A tryptophan on a helix is the most distinctive residue of this site, which also takes in small helical alanines and a neighboring strand. The target is a YbaB/EbfC family DNA-binding protein, and the binder is a nanobody. All structures and outcomes here are computed, and none has been checked by experiment.

Target sequence: MGREIDEAWIDEAVERYQRIEARLAELDRAARGVEVTVRSPDGLVEVVVTADGTVRDVRIQGKACTDAELSRAVRDAVVAAADAAAWARQKLHAETFGEYRPLT

Starting nanobody: QLQLVESGGGLVQPGGSLRLSCEASGFDSGIDDMYWYRQAPGKQRELVAFIKSDGGIDYADSVKGRFTISRDNAKNTVYLQMNSLRPEDTAIYYCAKAITLGGFEVWYWGKGTPVTVSS

Structure prediction before any mutation:
């Protein structure tokens, strides 16, 4: 085998990277298929995201509040939704790549 | 995989029966706290039934006495037995699981299984 890079070594490296890219594409497709709804404790705001982090909807439940209160409630719900999406993606990453977790 | 997969939907005549299944995978707590919701065309998603780990079971008033929720922990599956079906039961049926993170309710949803009750 020697220490030199030969054509077989390059072919194997290319095939390995292609398999990794295919698995990453699978993860992205799976994440887009996982829908998560986050509801604030006061029930004022719901945020719908997919596990890839995409916000699909923001729902307000028609309660009277100041603009400032509503803005804070929406911001907190979006942050919580981002956290929930990241958690779901991490679970999918573990399933896609087995026990190996390169992103941690 | 982190999934909730519903099955068993279809077309049925009024007065008929269907049994929906929801298989859960990838969740640490399995099927201990599970919900069935439905969404008719042009309407908001509404609760149909739930089953909790503490033995709590409840139903929407519109389905009490006709629908029964149950679970099989060995199969990681929750069922919704729907009897005496009516046209107003026509909807996409979703199973769902909720957890609490940082004071927020976080809901995970299946993709839904369509049920049509029509002659």
């Amino acid at each position: 085998m020697g220490r030199e890079i030969d054509e077989a070594w390059i072919d194997e490296a290319v095939e390995r990277y292609q398999r990794i890219e295919a698995r990453l594409a699978e993860l992205d497709r799976a994440a887009r298929g996982v829908e998560v709804t986050v509801r604030s404790p006061d029930g004022l705001v719901e945020v719908v995201v997919t596990a890839d982090g995409t916000v699909r909807d923001v729902r307000i439940q028609g309660k009277a509040c100041t603009d400032a209160e509503l803005s804070r409630a929406v911001r907190d719900a979006v942050v919580a939704a981002a956290d929930a999406a990241a958690w779901a993606r991490q679970k999918l990453h573990a399933e896609t790549f087995g026990e190996y977790r390169p992103l941690t | 995989q982190l999934q909730l997969v519903e099955s068993g939907g279809g077309l049925v005549q009024p007065g008929g029966s269907l049994r929906l299944s929801c298989e859960a995978s990838g969740f640490d707590s399995g099927i201990d706290d599970m919900y069935w919701y439905r969404q008719a065309p042009g309407k908001q998603r509404e609760l149909v039934a739930f089953i909790k780990s503490d033995g709590g079971i409840d139903y929407a008033d519109s389905v009490k006495g006709r629908f029964t929720i149950s679970r099989d922990n060995a199969k990681n599956t929750v069922y919704l037995q729907m009897n005496s079906l009516r046209p107003e039961d026509t909807a996409i049926y979703y199973c769902a699981k909720a957890i609490t993170l940082g004071g927020f309710e976080v809901w995970y949803w299946g993709k839904g299984t369509p049920v049509t009750v029509s002659s």

Numbering runs sequentially along each chain, without an antibody scheme. At the start, binder Glu105, Trp107 and Trp109 pair backbone to backbone with target strand residues Arg39, Thr37 and Glu35. The alternating CDR3 side chains Phe104, Val106 and Tyr108 each touch both the target's strand and its helix.

## Mutant 1: positions 104 and 108

With Phe104→Arg and Tyr108→Lys on the binder, predicted affinity decreases relative to the starting design. Phe104 sits in a pocket lined by target Val38, Ser40, Pro41, Asp76, Ala77 and Ala80, while Tyr108 lies against target Val36 and Trp87. The mutant cannot be placed reliably. Positive charges probably suit these largely nonpolar surfaces poorly, though the two effects cannot be separated.

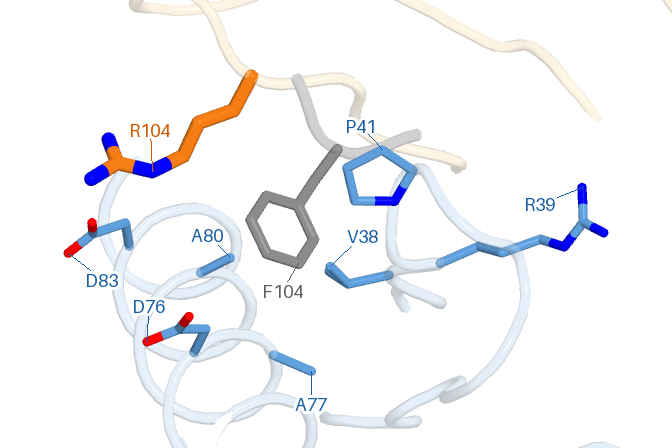
Phe104→Arg overlaid on the earlier pose, with the old side chain gray, the new one orange and target residues, including Val38, Pro41 and Asp76, blue. Each close-up shows one of several predicted models, with close polar atoms joined by dashes; the text counts only contacts that most of the models share.

## Mutant 2: position 104

After Phe104→Val, predicted affinity for the target is lower. No dependable complex emerges. Valine is hydrophobic but likely too short to reach from target Val38 and Pro41 across to Ala77 and Ala80.

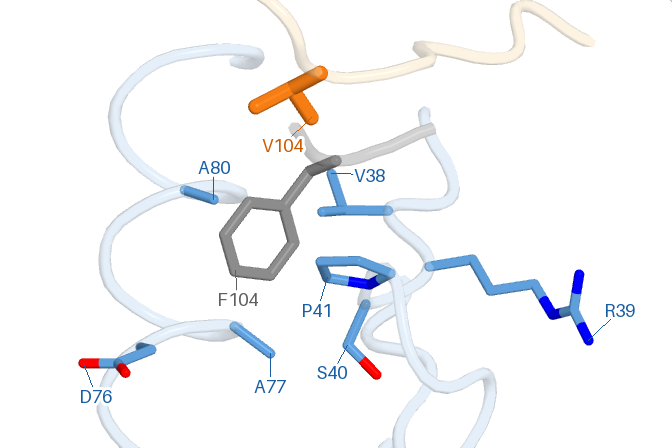
Phe104→Val on the earlier pose, among target Val38, Pro41, Ala77 and Ala80.

## Mutant 3: positions 105 and 106

As for Glu105→Asp with Val106→Asp, this mutant is expected to bind more loosely. Glu105 forms a salt bridge with target Arg39, and Val106 rests on target Val38 and Ala84. The new arrangement is uncertain, but burying a carboxylate between those nonpolar residues is a plausible cost.

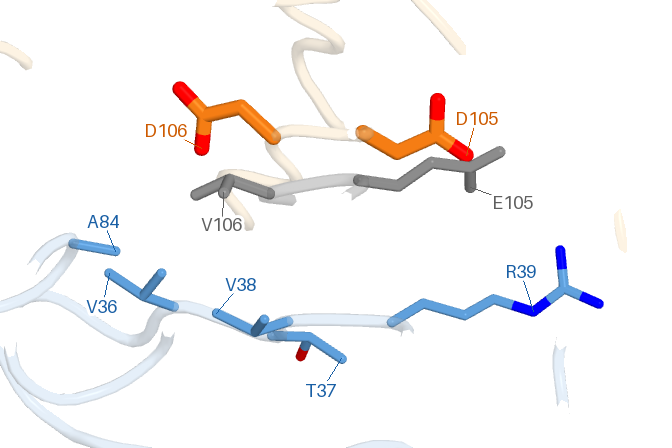
Glu105→Asp and Val106→Asp on the earlier pose, near target Val38, Arg39 and Ala84.

## Mutant 4: position 105

Glu105→Val, compared with the starting design, is predicted to reduce affinity. Valine cannot pair with the charge of target Arg39, and it puts a branched, nonpolar group beside it. Without a trustworthy pose, it is unclear whether either change explains the loss.

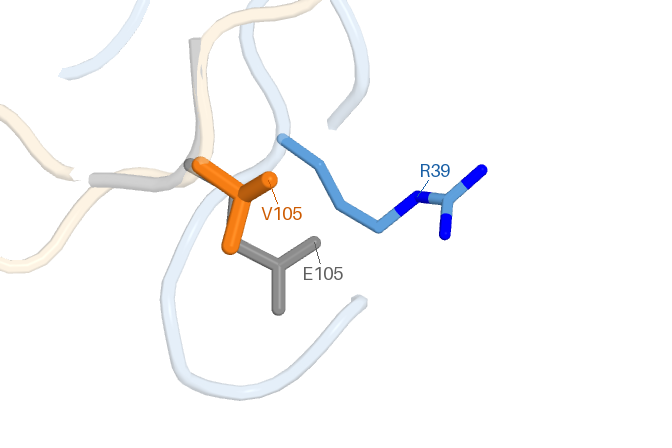
Glu105→Val beside target Arg39.

## Mutant 5: positions 28, 104 and 105

Modelled binding by the Asp28→Gln, Phe104→Ile and Glu105→Tyr mutant trails that of the starting design. It removes the acids that pair with target Lys91 and Arg39, along with the ring in the pocket. Its placement is unresolved, and no single substitution can be blamed.

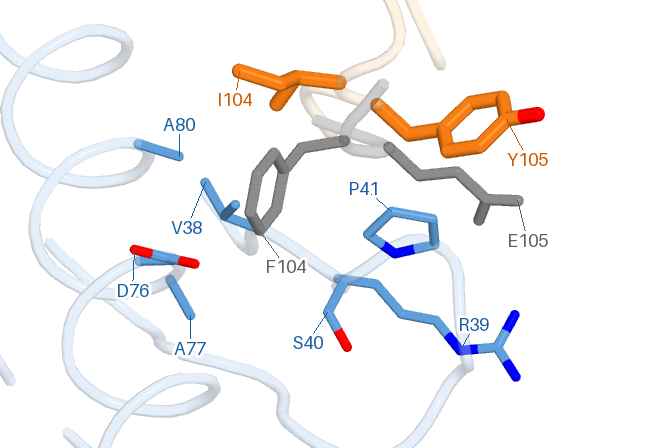
Phe104→Ile and Glu105→Tyr on the earlier pose, near target Val38, Arg39 and Pro41.

## Mutant 6: position 104

With Phe104→Asp on the binder, computed affinity decreases. No convincing binding mode remains. Aspartate offers little surface to the pocket and may be repelled by target Asp76.

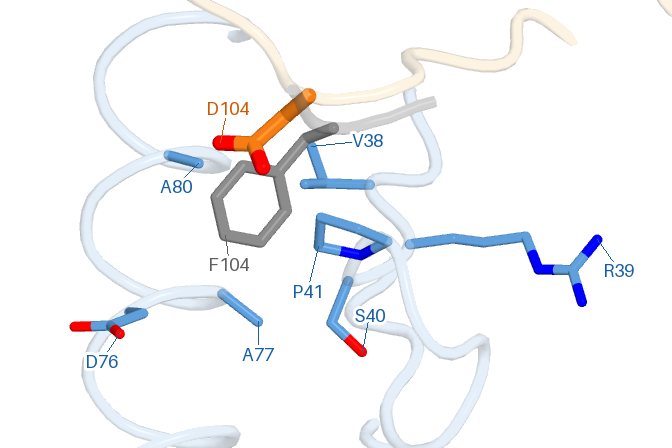
Phe104→Asp among target Val38, Pro41, Asp76 and Ala80.

## Mutant 7: position 104

After Phe104→Gln, predicted affinity is lower. The complex is again poorly defined. Glutamine is neutral and longer than valine, which suggests that the pocket needs a broad, flat surface as well as reach.

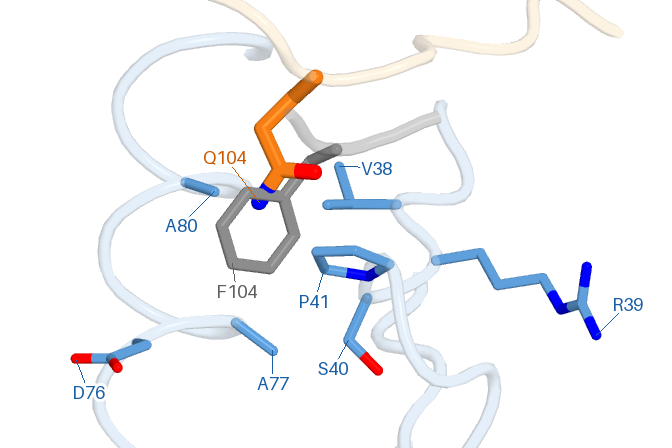
Phe104→Gln on the earlier pose, among target Val38, Ser40, Pro41 and Ala77.

## Mutant 8: positions 26, 106 and 107

For Gly26→Tyr, Val106→Phe and Trp107→Gly together, the prediction is looser binding. Originally Gly26 grazes target Lys91, Val106 fits against target Val38 and Ala84, and Trp107 covers target Thr37. Phenylalanine may crowd the valine's space and glycine may loosen the paired strand, but there is no reliable structure to check.

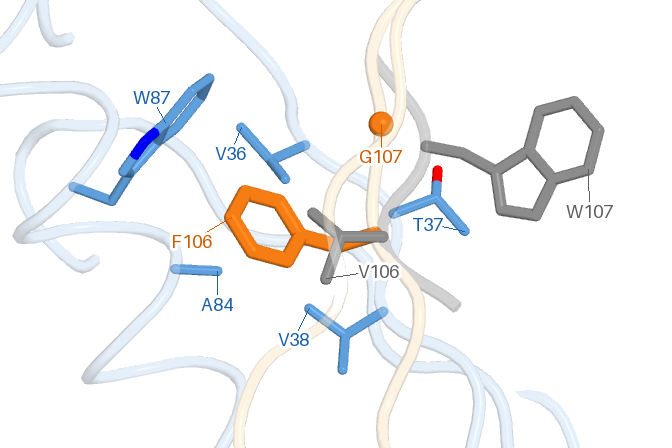
Val106→Phe and Trp107→Gly near target Thr37, Val38 and Ala84.

## Mutant 9: positions 104, 106 and 108

The set Phe104→His, Val106→Asp and Tyr108→Phe is predicted to reduce affinity, so the start remains the best design so far. The mutant's contacts cannot be assigned. Both side chains facing target Val38 become more polar, a plausible penalty, while the effect of Phe108 is unknown.

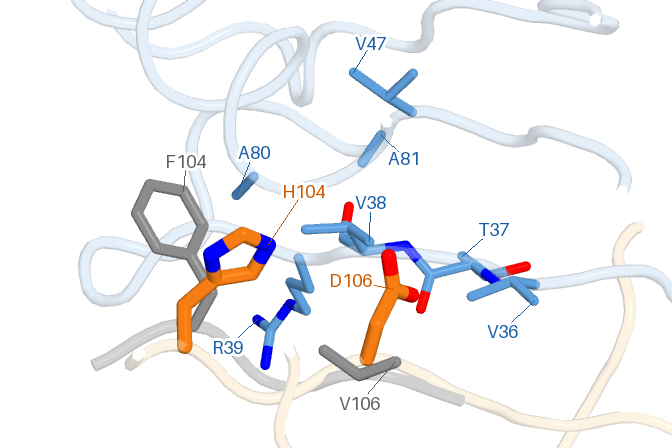
Phe104→His and Val106→Asp on the earlier pose, near target Val36, Val38 and Ala80.

## Mutant 10: position 105

With Glu105→Ser on the binder, predicted affinity increases greatly, and this becomes the best design so far. Serine keeps the backbone hydrogen bond to target Arg39 but gives up the salt bridge, which thus appears dispensable. Unlike valine, it is small and polar, and it may let the paired strands settle more comfortably.

Elsewhere, binder Phe27, Ile99 and Leu101 gain packing against target Lys91, Trp87 and Ala84, respectively. Binder Leu2 leaves target Ala88, Val106 leaves target Val38, and Asp28 loses its salt bridge to target Lys91.

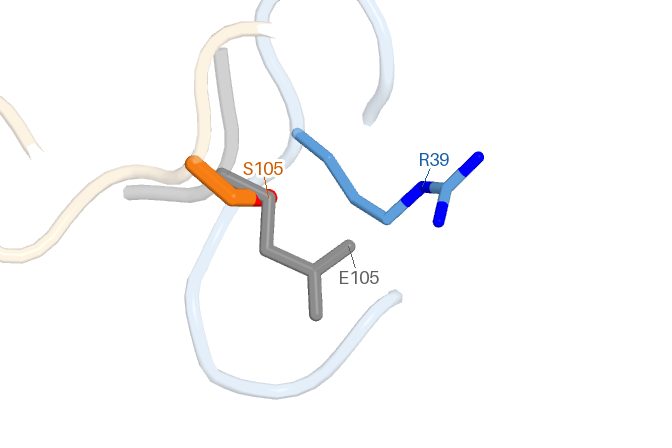
Glu105→Ser beside target Arg39.

## Mutant 11: positions 29 and 107

Modelled binding by the Ser29→Asn and Trp107→Tyr mutant surpasses that of the Ser105 design, and both substitutions are carried forward. Position 29 has no persistent target contact before or after. Tyr107 keeps the backbone bond to target Thr37, without the packing on target Arg39 that Trp107 has in the Ser105 design.

Binder Leu2 gains contact with target Trp87 and Ala88, and Gln1 trades its hydrogen bond to target Glu95 for packing. The recently gained contacts of binder Phe27 and Ile99 lapse. These shifts do not show which substitution helps.

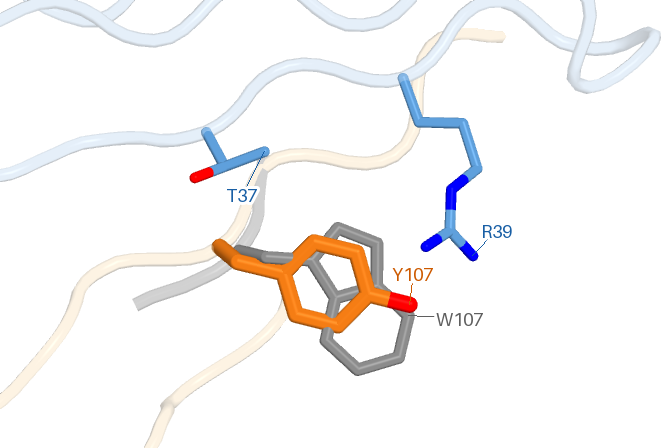
Trp107→Tyr beside target Thr37 and Arg39.

## Mutant 12: positions 105 and 106

After Ser105→Glu and Val106→Asp, predicted affinity is far lower. The binder shifts, position 105 loses its backbone bond to target Arg39, and Asp106 only brushes target Val38, against which valine packs in the best design so far. Also lost are binder Phe27's contact with target Trp87, Arg45's salt bridge to target Glu35 and Tyr108's hydrogen bond to the target Ala84 backbone. Undoing the serine and charging a nonpolar position probably both contribute.

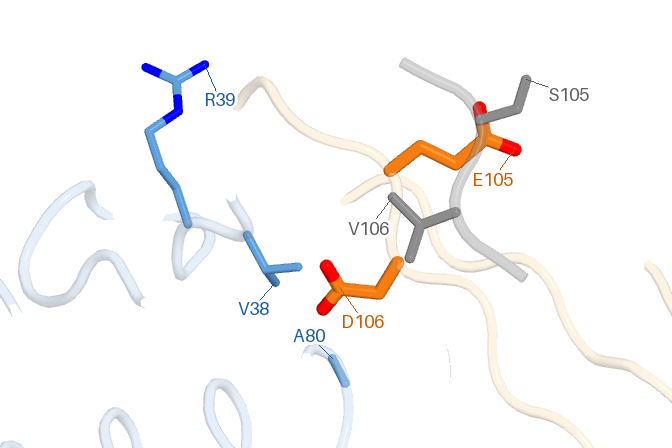
Ser105→Glu and Val106→Asp near target Val38, Arg39 and Ala80, with the old binder overlaid on the new pose.

## Mutant 13: positions 27, 101 and 107

As for Phe27→Asp, Leu101→Ile and Tyr107→Asn, this mutant is expected to bind far more loosely. Beforehand, Phe27 leans on target Trp87, Leu101 skims the target helix, and Tyr107 pairs with the target Thr37 backbone. No credible pose is found afterward. Losing two aromatic rings may matter, but their shares are unknown.

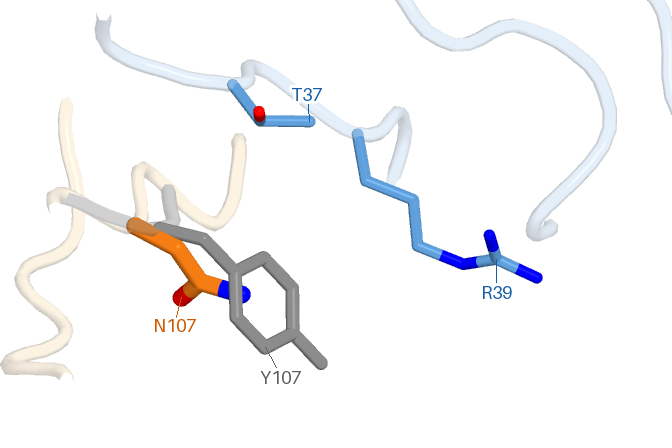
Tyr107→Asn beside target Thr37 and Arg39.

## Mutant 14: position 54

Asp54→Gly, compared with the best design so far, is predicted to roughly preserve affinity, and it is not kept. Neither residue at this CDR2 position engages the target, consistent with a neutral result. Binder Gln1 regains its backbone hydrogen bond to target Glu95 without evident benefit.

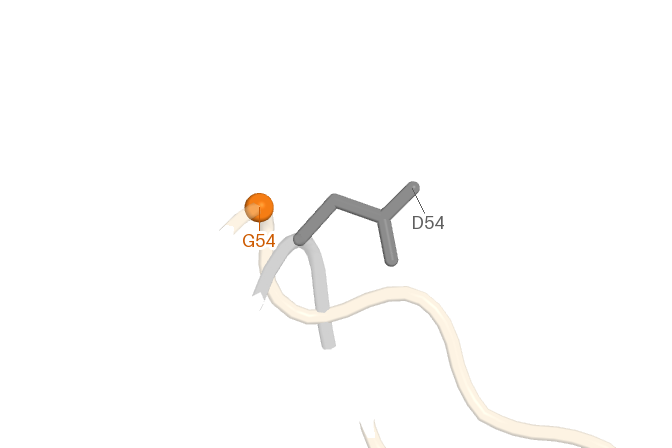
Asp54→Gly, with no target residue near enough to draw.

## Mutant 15: positions 28 and 104

Computed binding by the Asp28→Asn and Phe104→Tyr mutant falls far behind that of the best design so far. In that design Asp28 again forms a salt bridge with target Lys91, whereas neutral Asn28 only grazes target Lys91 and Trp87. Tyr104 keeps the pocket contacts apart from target Asp76.

Binder Phe27 and Trp109 lose packing on target Trp87 and Val36, respectively, although Gln1 regains its hydrogen bond. The broken charge pair is a plausible cause, but it is not tested alone.

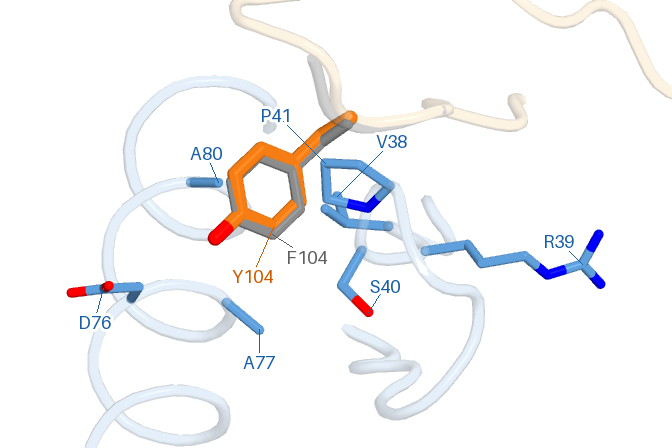
Phe104→Tyr among target Val38, Pro41, Asp76 and Ala80.

## Mutant 16: positions 54, 101 and 104

With Asp54→Gly, Leu101→Arg and Phe104→Tyr on the binder, predicted affinity increases, and all three join the best design so far. Where Leu101 hardly reaches the helix, Arg101 forms a salt bridge with target Asp83 and lies against target Trp87. Arginine suits this spot because its flat, charged tip can engage both an acid and an aromatic ring.

Tyr104 occupies the pocket, Gly54 stays out of contact, and binder Gln1 recovers its bond to target Glu95. Arg101 is the likeliest contributor, though no mutant isolates it. Tyrosine at 104 appears tolerated, which points toward Asn28 as the trouble in the preceding mutant.

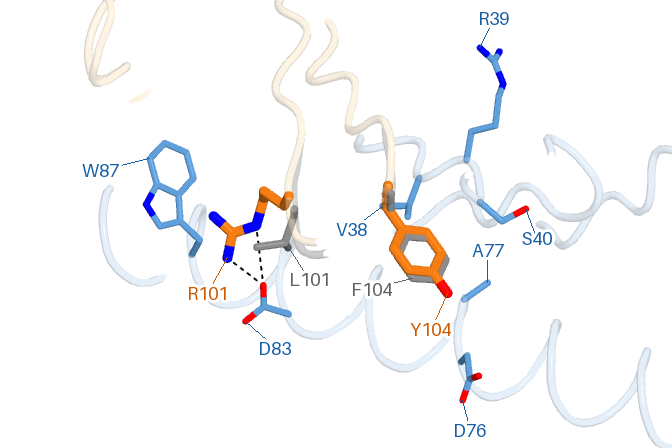
Leu101→Arg and Phe104→Tyr near target Val38, Ala77, Asp83 and Trp87.

## Mutant 17: positions 26, 103 and 108

After Gly26→Trp, Gly103→Phe and Tyr108→Ile, predicted affinity is lower. Binder Trp26, Phe103 and Ile99 gain packing on target Lys91, Pro41 and Trp87, respectively, while Gln1 loses packing on target Glu95. Ile108 still touches target Trp87 but gives up target Val36 and the hydrogen bond to the Ala84 backbone. Those losses may outweigh the added surface, or the loops may need their flexible glycines.

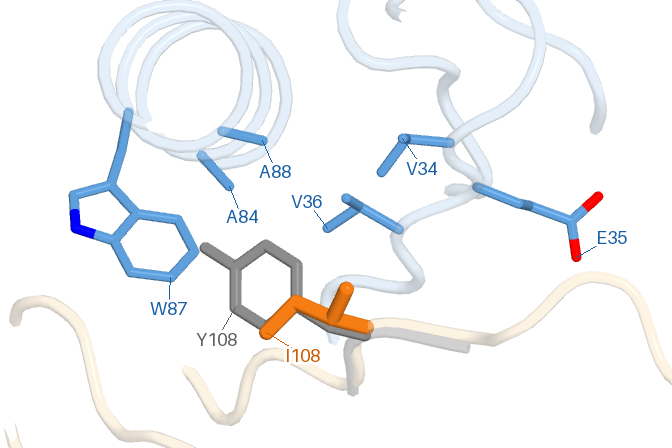
Tyr108→Ile among target Val36, Ala84 and Trp87.

## Mutant 18: positions 26 and 104

For Gly26→Ala with Tyr104→Arg, the prediction is looser binding. The nanobody adopts a different pose, in which neither new residue holds a steady target contact. Gly26 has only a glancing contact to lose, so removing the ring from the pocket is the more likely cause.

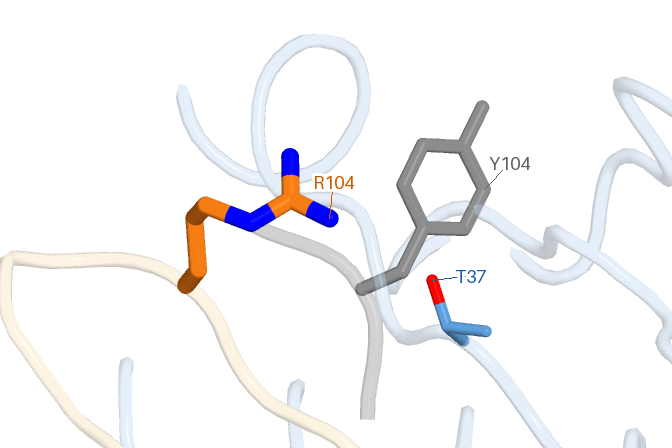
Tyr104→Arg with target Thr37, the old binder overlaid on the new pose.

## The resulting design

The best design overall is mutant 16, which carries Ser29→Asn, Asp54→Gly, Leu101→Arg, Phe104→Tyr, Glu105→Ser and Trp107→Tyr. It is predicted to bind far better than the start, with a confidently modelled interface.

Final sequence: QLQLVESGGGLVQPGGSLRLSCEASGFDNGIDDMYWYRQAPGKQRELVAFIKSGGGIDYADSVKGRFTISRDNAKNTVYLQMNSLRPEDTAIYYCAKAITRGGYSVYYWGKGTPVTVSS

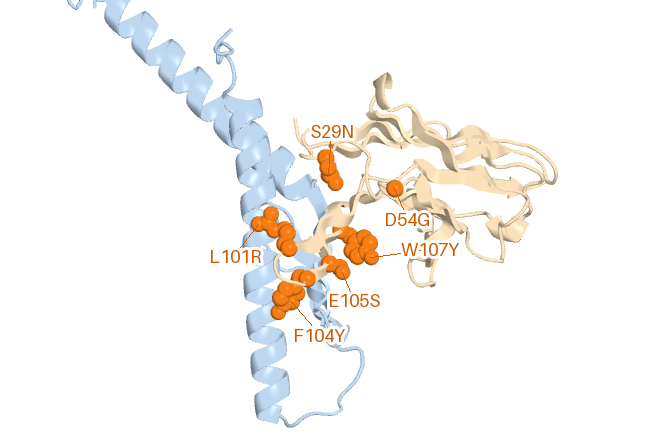
The final complex, with the target pale blue, the binder pale orange and side chains that differ from the start as orange spheres.

## What this target wants

The predictions favor a binder strand whose backbone at 105, 107 and 109 pairs with target Arg39, Thr37 and Glu35. Small, polar serine at 105 gives the only gain traced to a single substitution. Around it, the favored side chains are phenylalanine or tyrosine at 104 for the pocket, compact, nonpolar valine at 106, an aromatic at 107, and tyrosine at 108 to reach target Val36, Trp87 and the Ala84 backbone.

Along the target helix, the favored design pairs binder Arg101 with Asp83 and binder Asp28 with Lys91, while its Leu2 and Phe27 help surround target Trp87. Support for these choices, and for those at 106 to 108, comes from modelled contacts and combined substitutions.

The predictions disfavor valine, aspartate or glutamine at 104 and valine at 105. Arginine at 104, aspartate at 106 and loss of the ring at 107 or 108 also look worth avoiding, although each appears only alongside other substitutions.